Nanobody side chains at the surface of a DUF721 domain

The site considered here, on a DUF721 domain-containing protein from Candidatus Yanofskybacteria, mixes two kinds of chemistry. Its helices, strands and loops place hydrophobic side chains among charged ones, so a binder must cover nonpolar surface while accommodating groups that are costly to strip of water. Every structure and every effect on binding described below is a computed prediction, and none has been measured.

Target sequence: MFKSIGIITEKRKNFFKNRITKDNSVKDAMEEFLNIFFIKEKKLFKNKITVVISGNNLIISAPNKIVANEMAMRIGELTMIFKKKNLLFDRVIIK

Starting nanobody: QVQLQESGGGLVQAGGSLRLSCAASGSISSIVIMGWYRQAPGKEREFVAGITKRGNPLYADSVKGRFTISRDNDTVYLQMNSLKPEDTAVYYCAALVLRRGGVFELIQYWGQGTQVTVSS

In silico complex, binder last:
């Protein structure tokens, strides 16, 4: 999530560009994961699964604990998608 | 909670082979993926290969066809064939642990690393 703050220096332009690219890569990875394991439920959950990058941590919010548990049961596959895209986090939280 | 011990690094000529090993100990029942990352001087740590508990492997594009990851219980192996100078790096064993509680938390554990040097 970005906040616009007036004048952007060259270092801040590179920071925003890198952050946007990482956010998009995470969104792509989540879309791939949902397409493989939740294709029938994807329309029901489309706007109810949120993903936030906070520093080196990734927070995935599910609409309820049943969905969170289903994602956790398949976390190996999600993580492999992340690794394929060279996405590295210190912690990933599914709540 | 999880300790990782790498072995098998060293110096090898281009075109040669090495086999890395990593033994996991501690709270190992919660490990969902084991694998390898590498870091060359001045570069970011990058994914090399990983394997799930069920034995499903994944490779970085740069090593596909040359490297093979395998797992025997709590030990993971990386067979590295057709080595190139650009494979020179410190190789880190990695274990991804799932903690269950009020939330589900994935925590990455790292070994100390083993040096692989590929000379021309």
């Amino acid at each position: 999530m970005f906040k616009s703050i007036g004048i952007i220096t060259e270092k801040r332009k590179n920071f925003f560009k890198n952050r946007i690219t990482k956010d998009n890569s995470v969104k792509d990875a989540m879309e791939e994961f949902l397409n493989i394991f939740f294709i029938k439920e994807k329309k029901l959950f489309k706007n109810k699964i949120t993903v936030v990058i906070s520093g080196n941590n990734l927070i995935i919010s599910a609409p309820n604990k049943i969905v969170a548990n289903e994602m956790a049961m398949r976390i190996g596959e999600l993580t492999m998608i992340f690794k394929k895209k060279n996405l590295l986090f210190d912690r990933v939280i599914i709540k | 909670q999880v300790q990782l011990q790498e072995s098998g690094g060293g110096l090898v000529q281009a075109g040669g082979s090495l086999r890395l090993s990593c033994a996991a100990s501690g709270s190992i029942s919660s490990i969902v993926i084991m694998g390898w990352y590498r870091q060359a001087p001045g570069k970011e740590r990058e994914f090399v290969a990983g394997i799930t508990k069920r034995g499903n492997p994944l490779y970085a594009d740069s090593v596909k066809g040359r490297f093979t990851i395998s797992r025997d219980n709590d030990t993971v192996y990386l067979q590295m064939n057709s080595l190139k100078p650009e494979d020179t790096a410190v190789y880190y064993c990695a274990a991804l642990v799932l903690r269950r509680g009020g939330v589900f938390e994935l925590i990455q554990y790292w070994g100390q690393g083993t040096q692989v040097t590929v000379s021309s």

Residues are numbered sequentially along each chain, without an antibody numbering scheme. Each variant is made from and compared with the reference, the most favorable design up to that point.

1. The first variant has glycine in place of Phe104, a CDR3 residue that lies against target Ala68, Asn69, Ala72 and Ile94 and forms a backbone hydrogen bond with Ile94. The mutation is predicted to be strongly deleterious. No reliable binding arrangement emerges, suggesting that the ring anchors the loop.

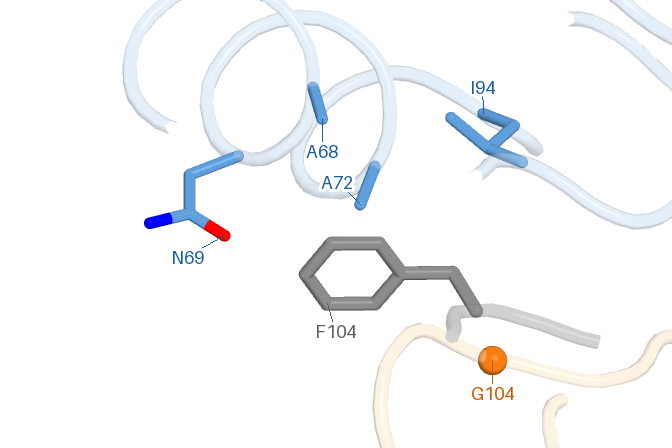
Glycine in place of Phe104 near target Ala68, Asn69, Ala72 and Ile94, with the old side chain gray, the new residue orange and target residues blue. Each close-up shows one of several predicted models, with close polar atoms joined by dashes; the text goes by what most predictions agree on, which may be fewer bonds.

2. In CDR2, isoleucine is put in place of Thr52, which contacts target Met80. The change is predicted to be neutral. Isoleucine also reaches Gly76, apparently to little advantage.

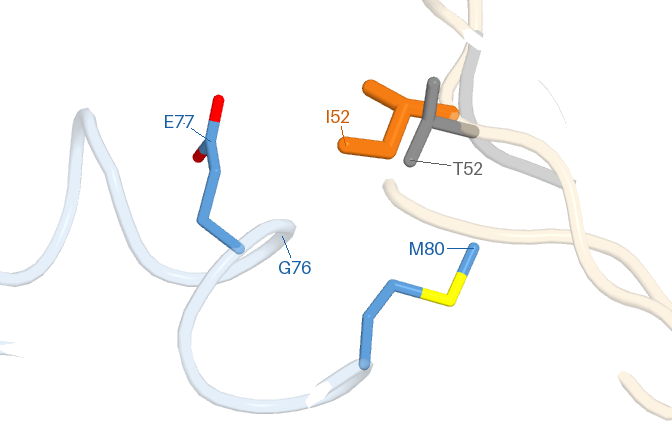
Isoleucine in place of Thr52, with target Gly76, Glu77 and Met80.

3. Phenylalanine in place of Ile107 alters a CDR3 residue that only grazes target Asp90. This is predicted to diminish binding. The complex cannot be modelled with confidence, so the cause is uncertain, though the ring may be too bulky.

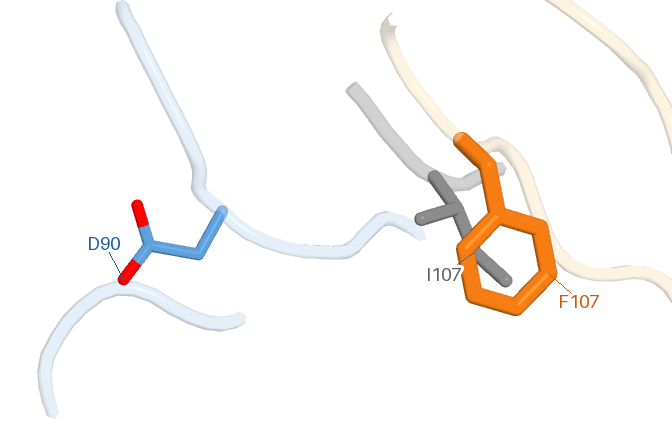
Phenylalanine in place of Ile107, with target Asp90.

4. Leucine in place of Thr52 again changes the CDR2 neighbor of target Met80. It is predicted to be beneficial, and this variant becomes the reference. Leucine meets Gly76, Glu77 and Met80. Since isoleucine brought no gain, shape probably matters along with hydrophobicity, and leucine's more distant branch may fit this helix better.

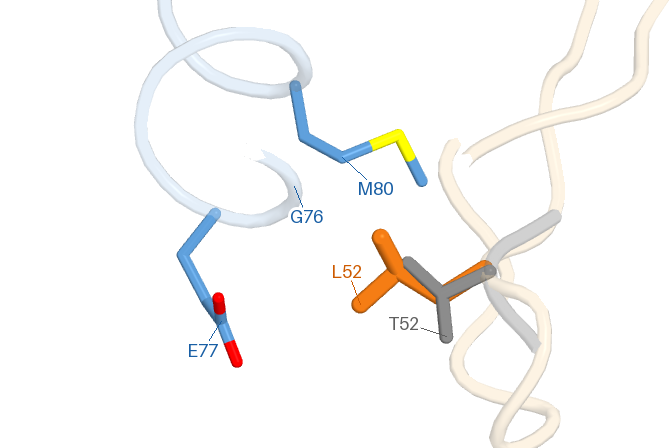
Leucine in place of Thr52, with target Gly76, Glu77 and Met80.

5. CDR1 receives threonine in place of Ile33, which rests against target Gly76, Thr79, Met80 and Lys83. The mutation is predicted to boost binding and is carried forward. Threonine only brushes those residues, and binder Tyr37 loses its hydrogen bond to Lys83. These contacts do not explain the gain, although a smaller, polar neighbor might suit the lysine.

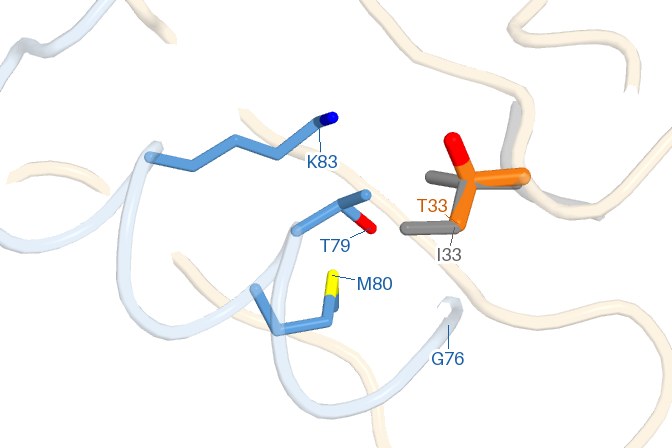
Threonine in place of Ile33, with target Gly76, Thr79, Met80 and Lys83.

6. Tyrosine in place of Phe104 adds a hydroxyl to the ring beside target Ala68, Asn69, Ala72 and Ile94. The predicted effect is neutral. Tyrosine gains a hydrogen bond to Asn69 and keeps the backbone bond to Ile94, but no longer packs against that residue. The gain and loss may cancel.

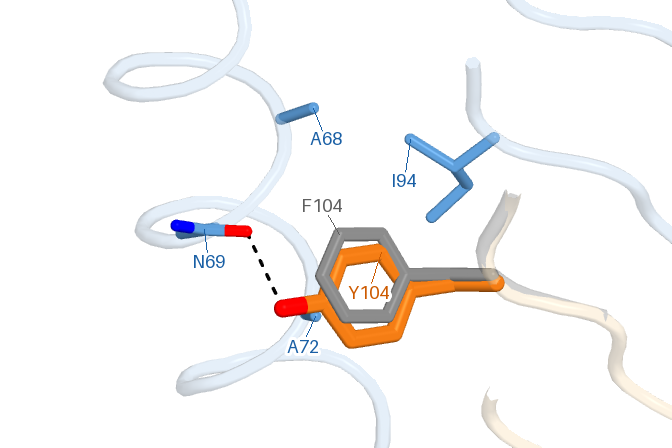
Tyrosine in place of Phe104, with target Ala68, Asn69, Ala72 and Ile94.

7. Asparagine is put in place of Leu106, a CDR3 residue that contacts target Ile75 and Val92 and shares a backbone hydrogen bond with the latter. Binding is predicted to diminish sharply. The model finds no dependable placement for the nanobody, plausibly because an amide is poorly suited to this nonpolar patch.

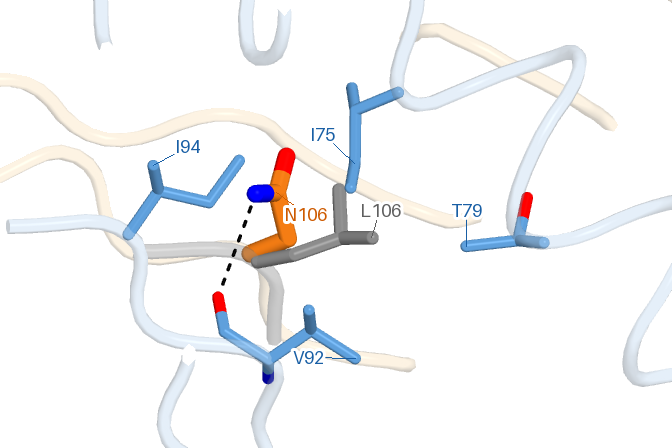
Asparagine in place of Leu106, with target Ile75, Thr79, Val92 and Ile94.

8. Aspartate in place of Ile107 brings a charge to a position in light contact with target Asp90 and Arg91. It is predicted to be strongly deleterious. Aspartate forms a salt bridge with Arg91, but binder Glu105 loses its packing against that arginine and binder Arg99 comes close to it. Repulsion between the arginines, or between the aspartates, may outweigh the new pairing.

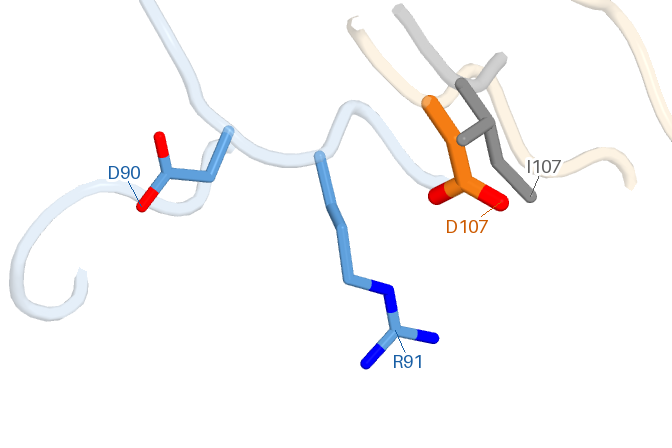
Aspartate in place of Ile107, with target Asp90 and Arg91.

9. The next variant has proline in place of Gly102, a CDR3 residue with no persistent target contact. The mutation is predicted to be neutral. Proline just reaches target Lys65, and the loop seems to tolerate the stiffer backbone.

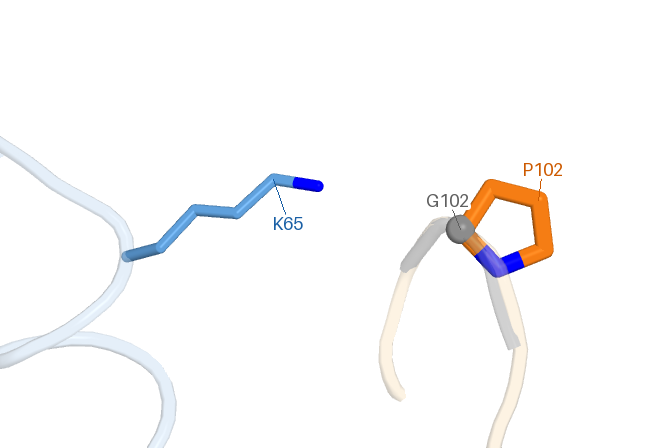
Proline in place of Gly102, with target Lys65.

10. Asparagine in place of Leu52 changes a side chain that, in the current reference, covers target Gly76 and Met80. This is predicted to be deleterious. Asparagine retains only a faint contact with Met80, and a new hydrogen bond from binder Thr33 to target Lys83 apparently cannot make up for the lost nonpolar packing.

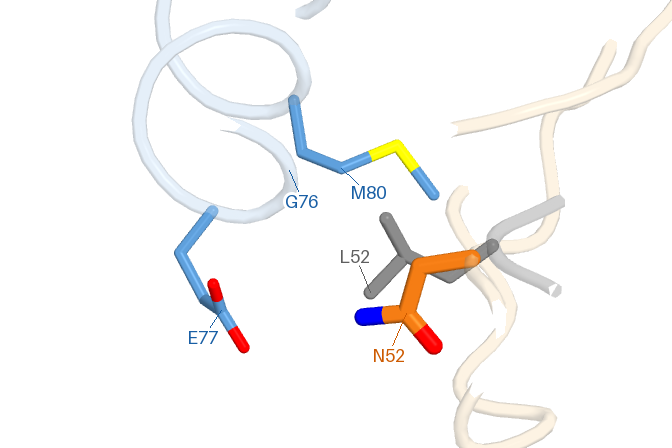
Asparagine in place of Leu52, with target Gly76, Glu77 and Met80.

11. Serine in place of Leu52 shortens the same side chain over target Gly76 and Met80. It is predicted to diminish binding greatly. Serine makes no lasting contact, although the bond from Thr33 to Lys83 appears again. Position 52 seems to need enough nonpolar reach to cover the methionine.

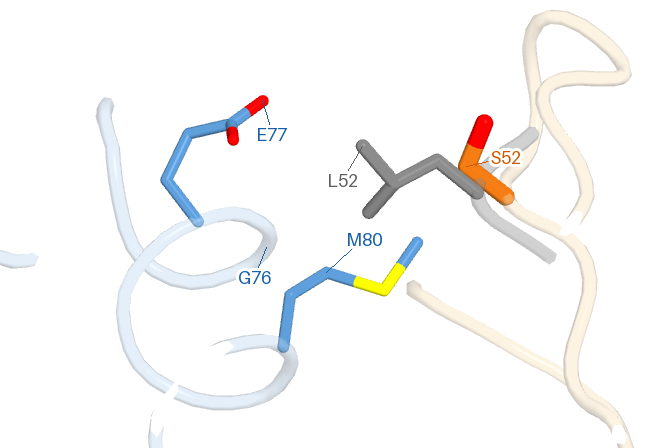
Serine in place of Leu52, with target Gly76, Glu77 and Met80.

12. Also in CDR2, asparagine is put in place of Gly50, which lightly touches target Met80. The mutation is predicted to be deleterious. Asparagine presses against Met80 and Lys83, so contact increases, but perhaps at the cost of crowding or of burying an unpaired amide.

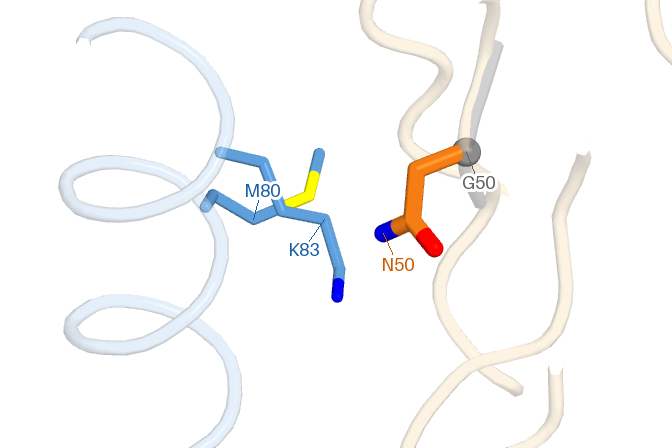
Asparagine in place of Gly50, with target Met80 and Lys83.

13. Methionine in place of Leu106 revisits the contact with target Ile75 and Val92. The predicted outcome is neutral. Methionine keeps both contacts and the backbone bond and extends to Ile94, while binder Thr33 and Tyr37 engage target Lys83. Set beside asparagine, this suggests that hydrophobicity matters more here than exact shape.

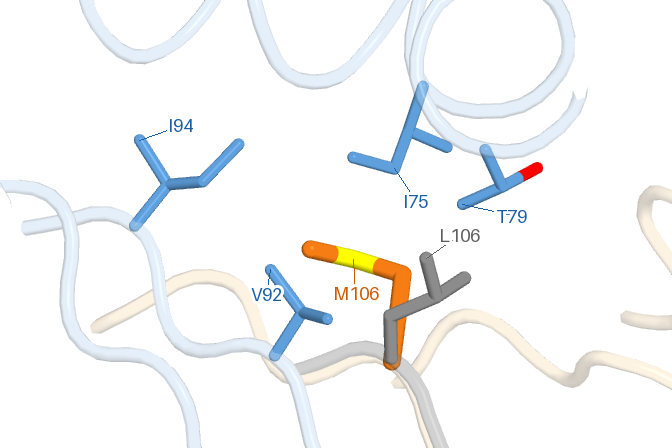
Methionine in place of Leu106, with target Ile75, Thr79, Val92 and Ile94.

14. Aspartate in place of Glu105 shortens the CDR3 acid that lies along target Arg91 and forms a salt bridge with it. This is predicted to diminish binding. Both interactions persist, so the contacts leave the loss unexplained, though the shorter side chain may pair with poorer geometry.

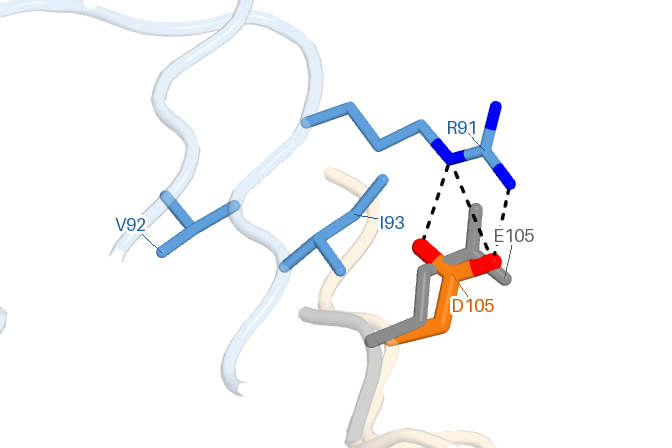
Aspartate in place of Glu105, with target Arg91, Val92 and Ile93.

15. Near the start of CDR3, glutamate is put in place of Leu96, which contacts target Thr79. The mutation is predicted to be strongly beneficial, and the variant becomes the reference. Glutamate keeps that contact, hydrogen-bonds to Thr79 and forms a salt bridge with Lys83, probably giving both the polar partner that leucine could not. Elsewhere, binder Leu98 reaches target Ile75 and binder Arg99 nears Arg91, while Glu105 and Leu106 lose packing against Arg91 and Val92, respectively.

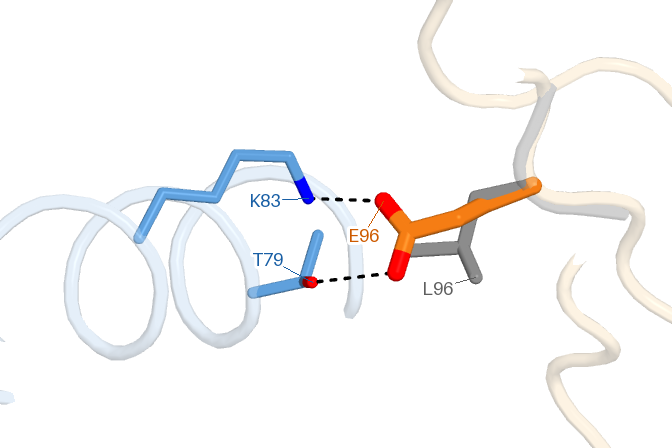
Glutamate in place of Leu96, with target Thr79 and Lys83.

16. Threonine in place of Val103 adds polarity to a CDR3 residue lying against target Ile93 and Lys95. It is predicted to be neutral. Threonine keeps only the Lys95 contact, while binder Glu105 now meets Ile93, which may compensate.

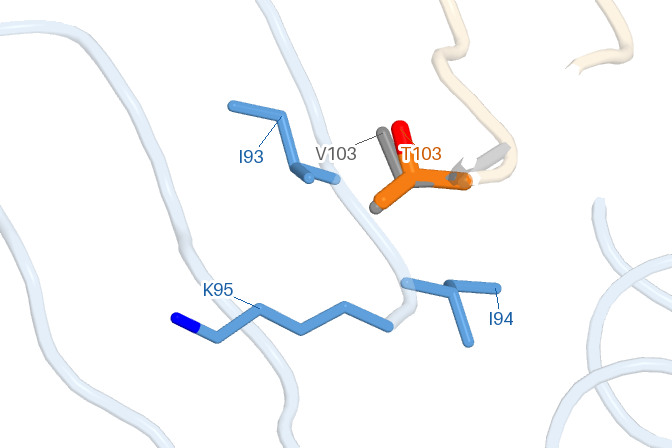
Threonine in place of Val103, with target Ile93, Ile94 and Lys95.

17. Glutamine in place of Val103 sets a longer side chain by target Ile93 and Lys95. Binding is predicted to be essentially unchanged. Both contacts remain, suggesting that this position is permissive.

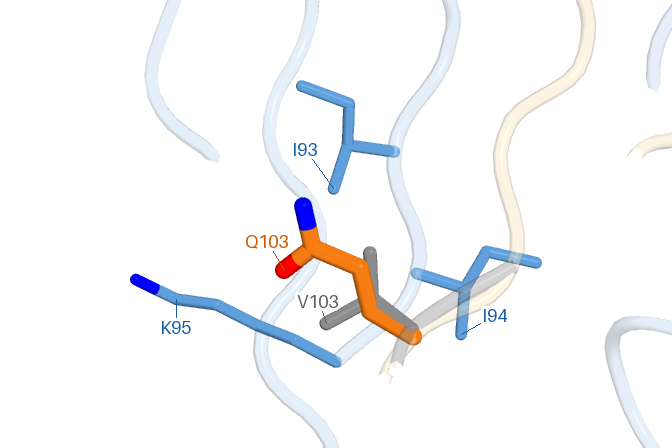
Glutamine in place of Val103, with target Ile93, Ile94 and Lys95.

The best design overall is variant 15, which carries threonine in place of Ile33, leucine in place of Thr52 and glutamate in place of Leu96. Its interface is modelled with confidence, and it is predicted to bind far better than the starting nanobody.

Final nanobody: QVQLQESGGGLVQAGGSLRLSCAASGSISSIVTMGWYRQAPGKEREFVAGILKRGNPLYADSVKGRFTISRDNDTVYLQMNSLKPEDTAVYYCAAEVLRRGGVFELIQYWGQGTQVTVSS

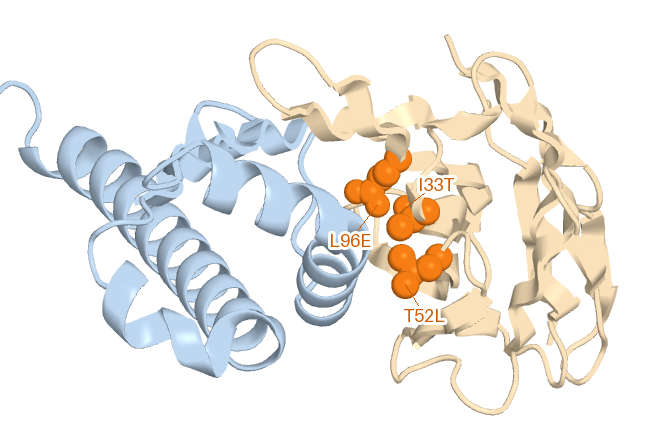
The whole final complex, with the target pale blue, the nanobody pale orange and the side chains that differ from the start as orange spheres.

The predictions favor a binder whose CDR3 pairs with the target backbone, through positions 104, 106 and 108 to Ile94, Val92 and Asp90. Along this stretch they favor an aromatic ring at binder position 104, glutamate at 105 opposite target Arg91, and leucine or methionine at 106 beside target Ile75. Against the helix, they favor leucine at 52 over target Met80, threonine rather than isoleucine at 33, and glutamate at 96 to engage target Thr79 and Lys83, the largest single predicted gain. Binder positions 102 and 103 tolerate the changes tried.

The predictions disfavor removing the ring at 104, putting asparagine at 50, 52 or 106 or serine at 52, shortening the acid at 105, and replacing Ile107 with phenylalanine or aspartate. An added contact or salt bridge is not enough by itself: in these models, each side chain must also suit the shape and polarity of the surface around it.